Designing a nanobody against a lipoyl domain-containing protein

The target is a lipoyl domain-containing protein from Alphaproteobacteria.

Target sequence: MIYSLSIPTSFEDNEAVRVLEWHGAPGDVFAAGALIVEVETHKALVEIRGEAAGVLRQVLCQAGDWCPLGGVLALLSDDPDEPLTPTDGAWPAAFSIG

Starting nanobody, numbered sequentially along the chain: QVQLVESGGGVVQTGDSLMLSCTVSGHTSSYQTAGWFRQTPRKQREFVAAILLEVGITIYGNSVKGRFTVSRDNAKNMVYLRMNSLKPEDTAVYFCAVAKYYPAEEPKEKFFDYWGQGTQVTVSS

Computed backbone of the complex, before any changes:
Amino acid sequence: MIYSLSIPTSFEDNEAVRVLEWHGAPGDVFAAGALIVEVETHKALVEIRGEAAGVLRQVLCQAGDWCPLGGVLALLSDDPDEPLTPTDGAWPAAFSIG
Amino acid sequence: QVQLVESGGGVVQTGDSLMLSCTVSGHTSSYQTAGWFRQTPRKQREFVAAILLEVGITIYGNSVKGRFTVSRDNAKNMVYLRMNSLKPEDTAVYFCAVAKYYPAEEPKEKFFDYWGQGTQVTVSS
Repeated sequence: MIYSLSIPTSFEDNEAVRVLEWHGAPGDVFAAGALIVEVETHKALVEIRGEAAGVLRQVLCQAGDWCPLGGVLALLSDDPDEPLTPTDGAWPAAFSIG
Repeated sequence: QVQLVESGGGVVQTGDSLMLSCTVSGHTSSYQTAGWFRQTPRKQREFVAAILLEVGITIYGNSVKGRFTVSRDNAKNMVYLRMNSLKPEDTAVYFCAVAKYYPAEEPKEKFFDYWGQGTQVTVSS
């Protein structure tokens, strides 16, 4: 299954975050609890970790970019080989800030 | 630079259907999401629907879910809003908009980078 990674708009009063560093590249497997990405808000540095193991499939917000809260930062998956195009027209909810 | 032009607005009766179109021109490869908002006087713009253009994923506002359908024709750079079972409360100026990123949740007005000028839809009793 393909999942979207995002920071919900309810997290802070900010409108955007800046991606500082991705701790992987497309194709990389991550373990449960692994650091996936570090982002910067107006108030803090925030670490985003996976609650479950998975695969980083695509980065949609590059390091150095400002991306809106509620926007898709990356696509993750259970299986490294599954298609990114959804068969039923939906990507399930993202992993949250851990 | 991206330009958006809405068309298809008009005056219709309660219960009617109407289809709005949005022609997107300019640097069309720089946006990934198209959306529809509507506005009545003295209110901020209300989210109607959005579509993630490469993949076809759709998001709907609660007041239009089940009645409205957003779609696209990527070859023609067109985005559509089919509005069924129209009600007087659907009367508004309808705007199309595009954004660089995909939304993971119902997008706010500020999520979108470029806006059309709007088209009036009026639903009579």

All structures and binding outcomes here come from computation, not measurement.

Suppose P103E were present in the binder's CDR3 loop. Would predicted binding be poorer? Yes, poorer. Pro103 only grazes the target's Gly70, Gly71 and Val72, and the glutamate mutant has no reliable pose. Proline restricts backbone motion, so it may matter more for loop shape than for contact.

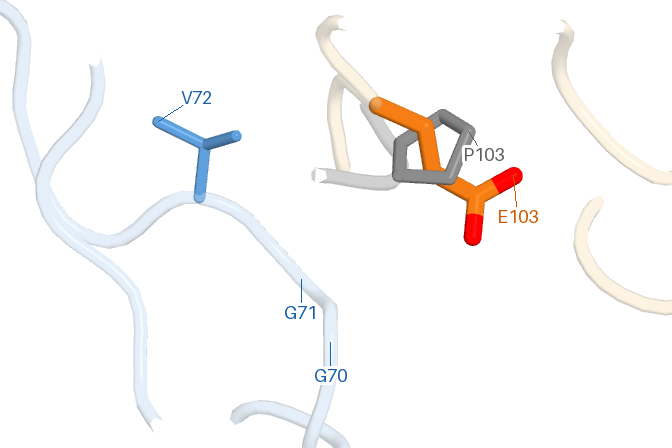
P103E beside target Gly70, Gly71 and Val72, with the old side chain gray, the new one orange and the target's residues blue. Only one of the repeated predictions is pictured each time, with dashes for its possible hydrogen bonds; the text goes by what most predictions agree on, which may be fewer bonds.

Is Y101R, also in CDR3, a predicted upgrade over the parent sequence? No, it's a large downgrade. Tyr101 rests against the target's Cys67 and Pro68, while with arginine the binder cannot be placed with confidence. A flexible, charged chain is probably a poor substitute for a flat ring on this nonpolar patch.

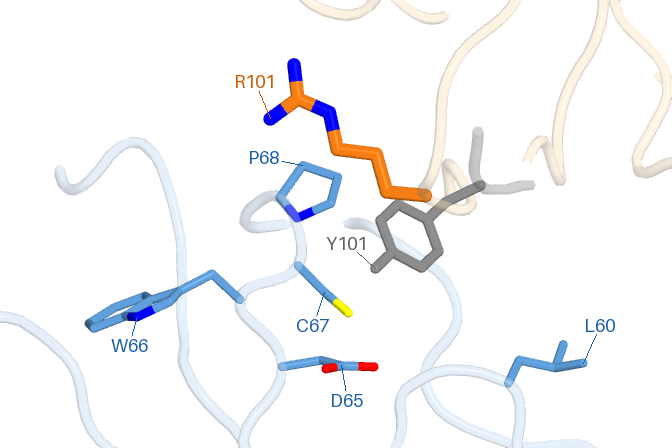
Y101R with target Leu60, Asp65, Trp66, Cys67 and Pro68.

Would the Y101P mutant be preferred over the parent sequence for engaging the target? No, the parent is predicted to bind better. No dependable pose emerges. Proline lacks the reach of the tyrosine that covers target Cys67 and Pro68, and it may also bend the loop.

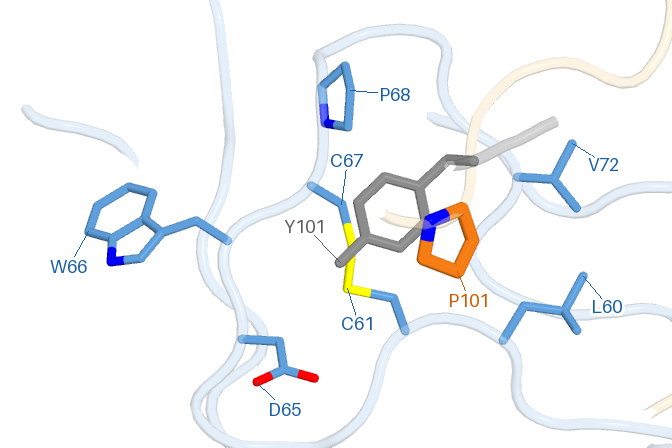
Y101P near target Leu60, Cys61, Asp65 to Pro68, and Val72.

Up, down or flat: how does F111P in CDR3 affect predicted binding? Down. Phe111 lies against the target's Pro68 and Gly71, and the mutant's placement is uncertain. Glycine leaves backbone exposed for a flat ring to cover, which the compact proline probably cannot do.

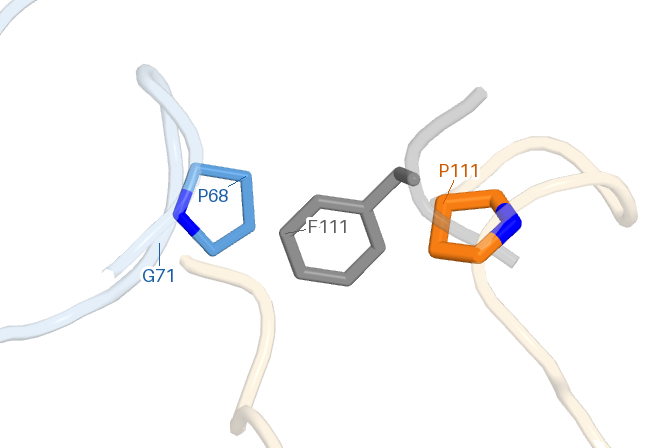
F111P opposite target Pro68 and Gly71.

Suppose the binder carried I57L in CDR2. Would it be expected to bind more poorly? No, better. Ile57 touches the target's Pro86, Gly89 and Trp91, whereas Leu57 meets Leu75, Thr85 and Pro86. Binder Glu54 also gains a hydrogen bond to target Gln58. Leucine is just as nonpolar but branches farther from the backbone, which may let CDR2 settle more comfortably. This mutant becomes the parent sequence.

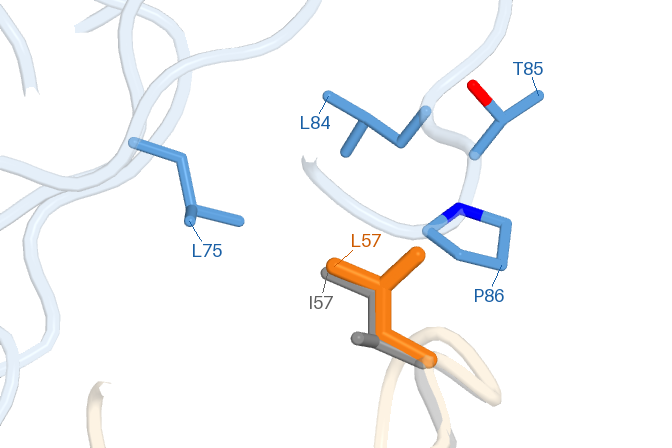
I57L near target Leu75, Leu84, Thr85 and Pro86, with the old binder overlaid on the new pose.

Is K100L in CDR3 an upgrade for modelled binding? No, it's a steep downgrade. Lys100 only brushes the target's Asp65, yet leucine leaves no trustworthy pose. A positive charge near that acid may help, but so faint a contact does not explain the size of the loss.

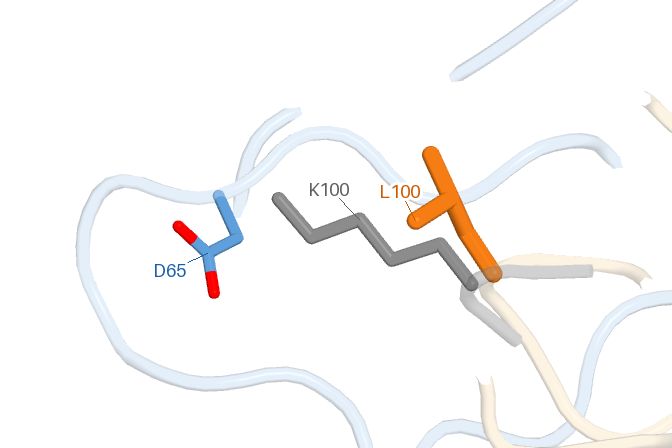
K100L beside target Asp65.

Would V55F in CDR2 be preferred for engaging the target? No, the parent sequence binds better in the prediction. Val55 contacts target Leu84, and Phe55 keeps that contact while reaching Trp91. Binder Lys110 gains a salt bridge to target Glu15, but binder Glu54 loses its hydrogen bond to target Gln58. The bulkier ring may unsettle CDR2, outweighing the added contacts.

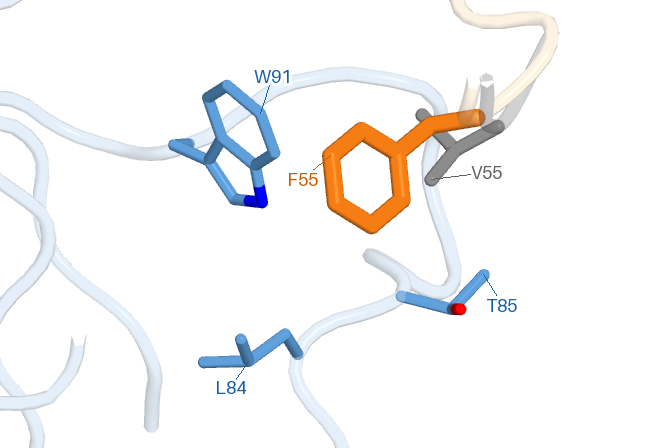
V55F near target Leu84, Thr85 and Trp91, with the old binder overlaid on the new pose.

Does P103T send predicted binding up, down or leave it flat? Down, sharply. Proline's light touch on target Gly70 to Val72 gives way to an unreliable pose. Threonine is similar in size and uncharged, which suggests that the missing ring is the problem.

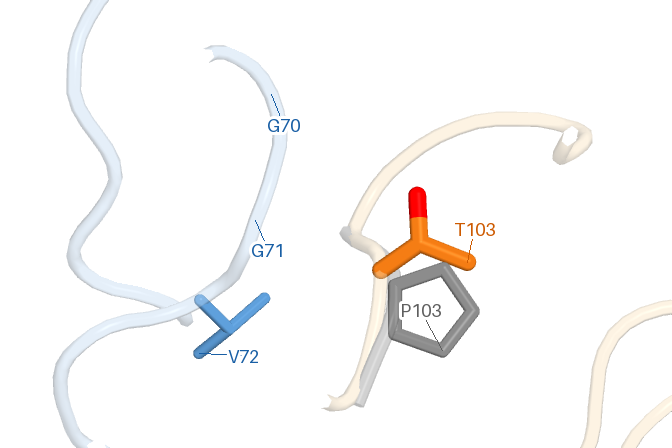
P103T alongside target Gly70, Gly71 and Val72.

Suppose F111L were present. Would the modelled binder be poorer? Yes, much poorer. Phenylalanine covers target Pro68 and Gly71, but the leucine mutant finds no convincing position. Being nonpolar is apparently not enough here, and a broad, flat face may be needed.

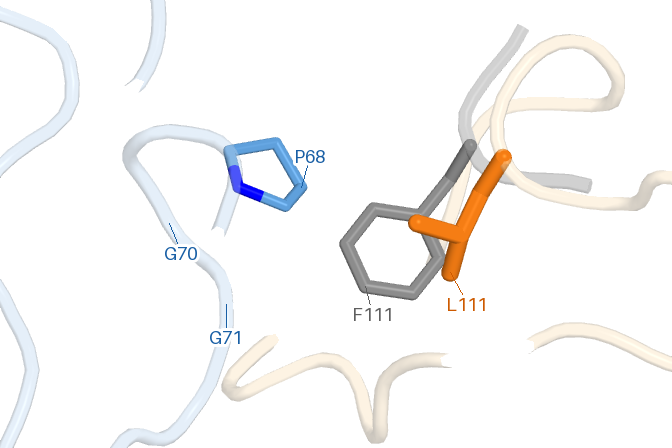
F111L facing target Pro68, Gly70 and Gly71.

Is P103L an expected upgrade over the parent sequence? No, it's a major downgrade, again without a dependable pose. Leucine offers more nonpolar surface to the target glycines that proline skims, but it cannot constrain the backbone in the same way.

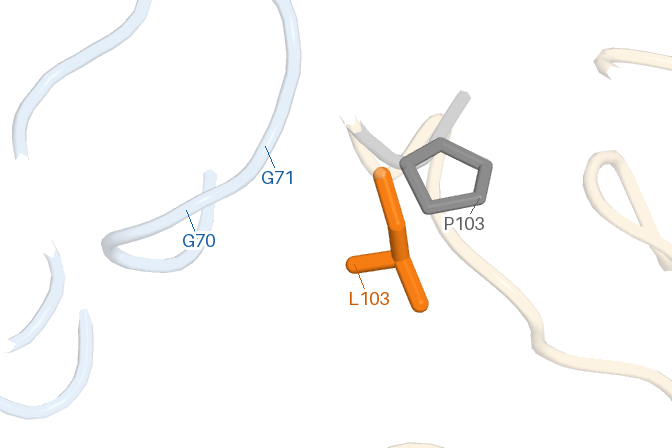
P103L next to target Gly70 and Gly71.

Would the P103H mutant be favored for engaging the target? No, the parent is predicted to bind far better. His103 grazes target Gly70 to Val72 as proline does, plus Pro68 and Trp91, and the binder shifts. Binder Leu57 trades target Leu75 and Thr85 for Pro92, and binder Tyr101 loses a contact it now has with target Cys61. Binder Ile59 meets target Trp91, to which binder Ala104 gains a backbone hydrogen bond. These gains seem not to compensate for disturbing the fit.

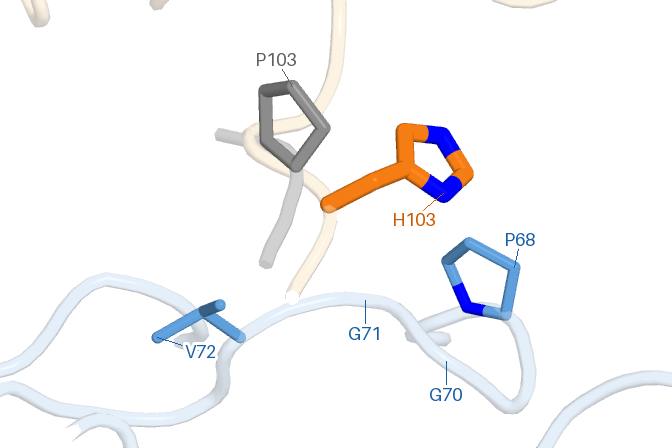
P103H with target Pro68, Gly70, Gly71 and Val72.

Up, down or flat: what does P103F do to computed binding? Down, by a wide margin. The mutant cannot be placed reliably. A large aromatic ring against target Gly70 to Val72 fares no better than the other replacements, consistent with a structural role for proline.

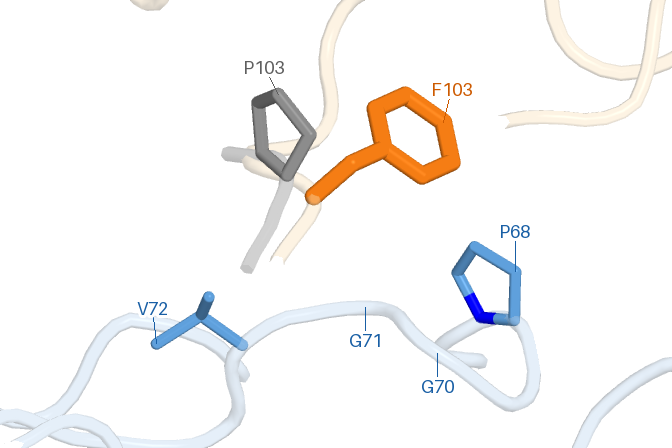
P103F with target Pro68, Gly70, Gly71 and Val72.

Suppose L57M were introduced. Would predicted binding suffer? No, it is about as good as before. Met57 keeps leucine's contact with target Leu75 and exchanges Thr85 and Pro86 for Ile2. One nonpolar fit seems to replace another, and the parent sequence keeps leucine.

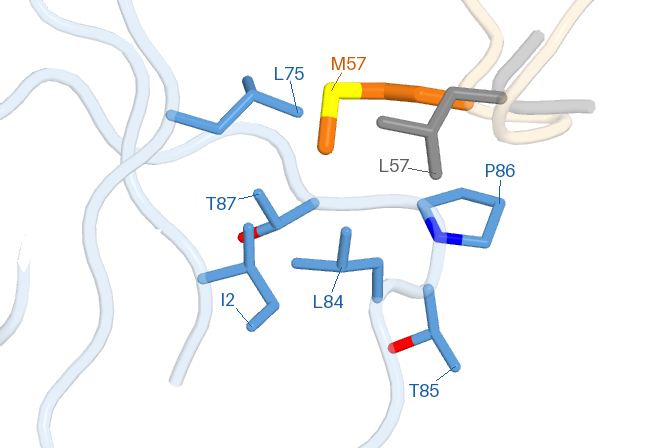
L57M among target Ile2, Leu75 and Leu84 to Thr87.

Is F111W a predicted upgrade over the parent sequence? Yes, it's an upgrade. Trp111 retains phenylalanine's contacts with target Pro68 and Gly71 and adds Gly70. Elsewhere, binder Leu57 trades target Thr85 for Pro92, and binder Ile59 reaches target Trp91. The wider double ring probably covers the glycine-rich loop more fully. The parent sequence now carries both I57L and F111W.

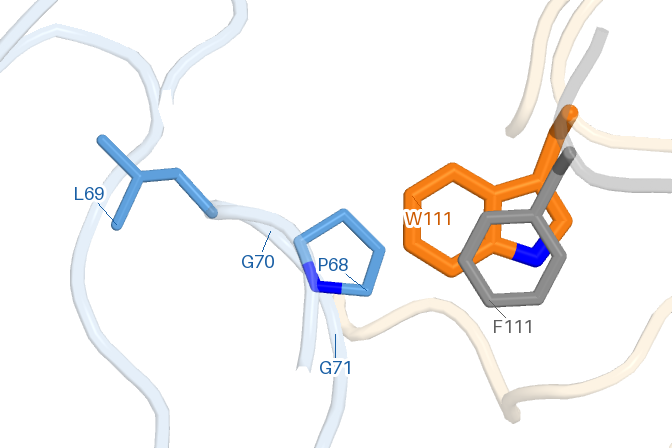
F111W beside target Pro68, Leu69, Gly70 and Gly71.

Would L52D in CDR2 be preferred for engaging the target? No, modelled binding is far better with the parent sequence. Leu52 sits against the target's Leu60, and aspartate yields no credible pose. Pressing a charge against a nonpolar side chain would cost it contact with water, a likely reason for the loss.

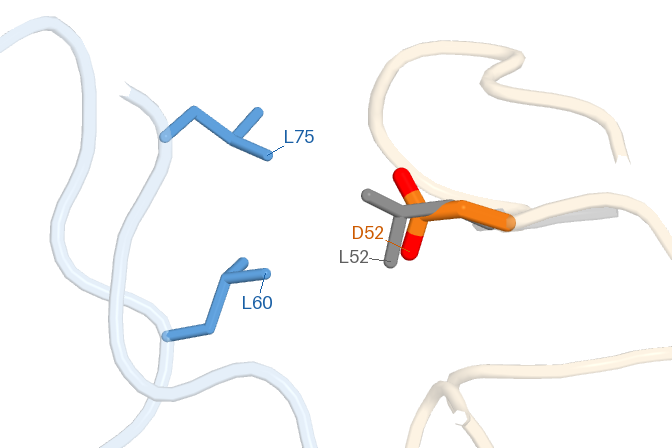
L52D near target Leu60 and Leu75.

How does Y101V move predicted binding: up, down or flat? Down. In the current parent, Tyr101 touches target Cys61, Trp66, Cys67 and Pro68 and hydrogen bonds to the Trp66 backbone. Val101 keeps only the Cys67 and Pro68 contacts, so tyrosine's reach and hydrogen bonding both appear useful.

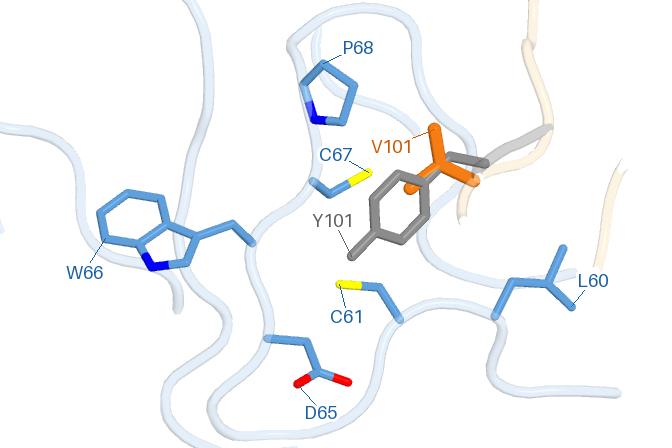
Y101V with target Leu60, Cys61 and Asp65 to Pro68.

Suppose the binder had W111Y. Would its expected binding be poorer? Yes, far poorer. Tyr111 touches only target Pro68, giving up tryptophan's contacts with Gly70 and Gly71. Since phenylalanine does reach Gly71, ring size may not be the whole story, and the polar hydroxyl could be unwelcome here.

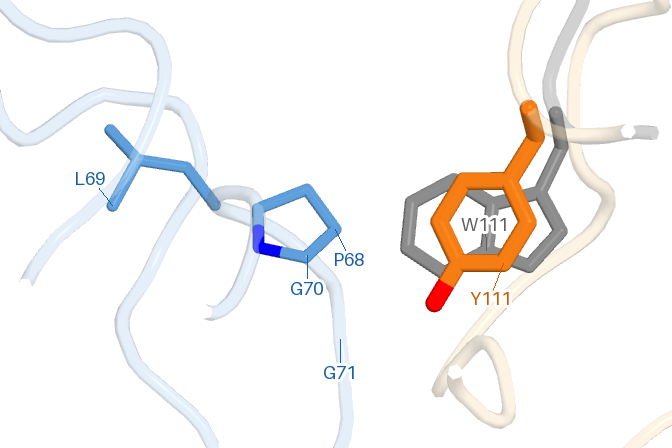
W111Y beside target Pro68, Leu69, Gly70 and Gly71.

The best design overall carries I57L and F111W. It is predicted to bind far better than the start, with moderate confidence in the modelled interface.

Final sequence: QVQLVESGGGVVQTGDSLMLSCTVSGHTSSYQTAGWFRQTPRKQREFVAAILLEVGLTIYGNSVKGRFTVSRDNAKNMVYLRMNSLKPEDTAVYFCAVAKYYPAEEPKEKWFDYWGQGTQVTVSS

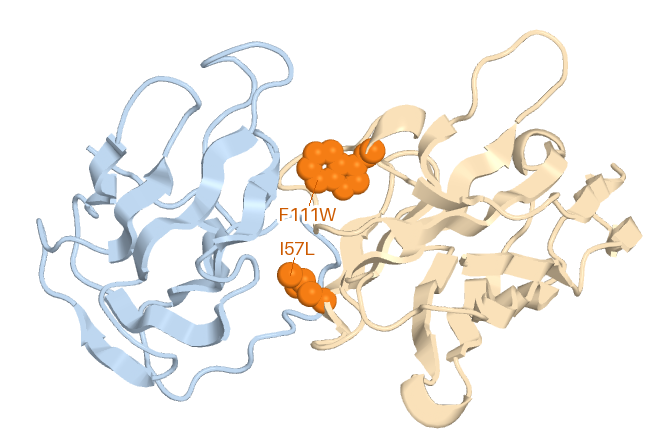
The final complex, with the target pale blue, the binder pale orange and the side chains changed by I57L and F111W as orange spheres.

Against this target, the predictions favor a well-shaped CDR3 with aromatic side chains on either side of target Pro68. Binder position 101 does best with tyrosine, which spans target Cys61 and Trp66 to Pro68. Position 111 does best with tryptophan, covering target Pro68, Gly70 and Gly71. Binder Tyr102 and Ala104 make backbone hydrogen bonds to target Val72 and Gly70, and proline between them may hold that geometry. Lys100 is also worth keeping.

In CDR2, the predictions favor nonpolar side chains of moderate size: Leu52 against target Leu60, Val55 against target Leu84, and leucine or methionine at 57. Binder Glu54 hydrogen bonds to target Gln58. Target Trp91 is surrounded by binder Phe47, Ile59, Pro103 and Pro107, though of these only Pro103 is tested.

The predictions argue against charge at binder positions 52 and 101, extra bulk at 55, smaller rings or aliphatic chains at 111, and replacing Pro103 or Lys100 just because their contacts look faint.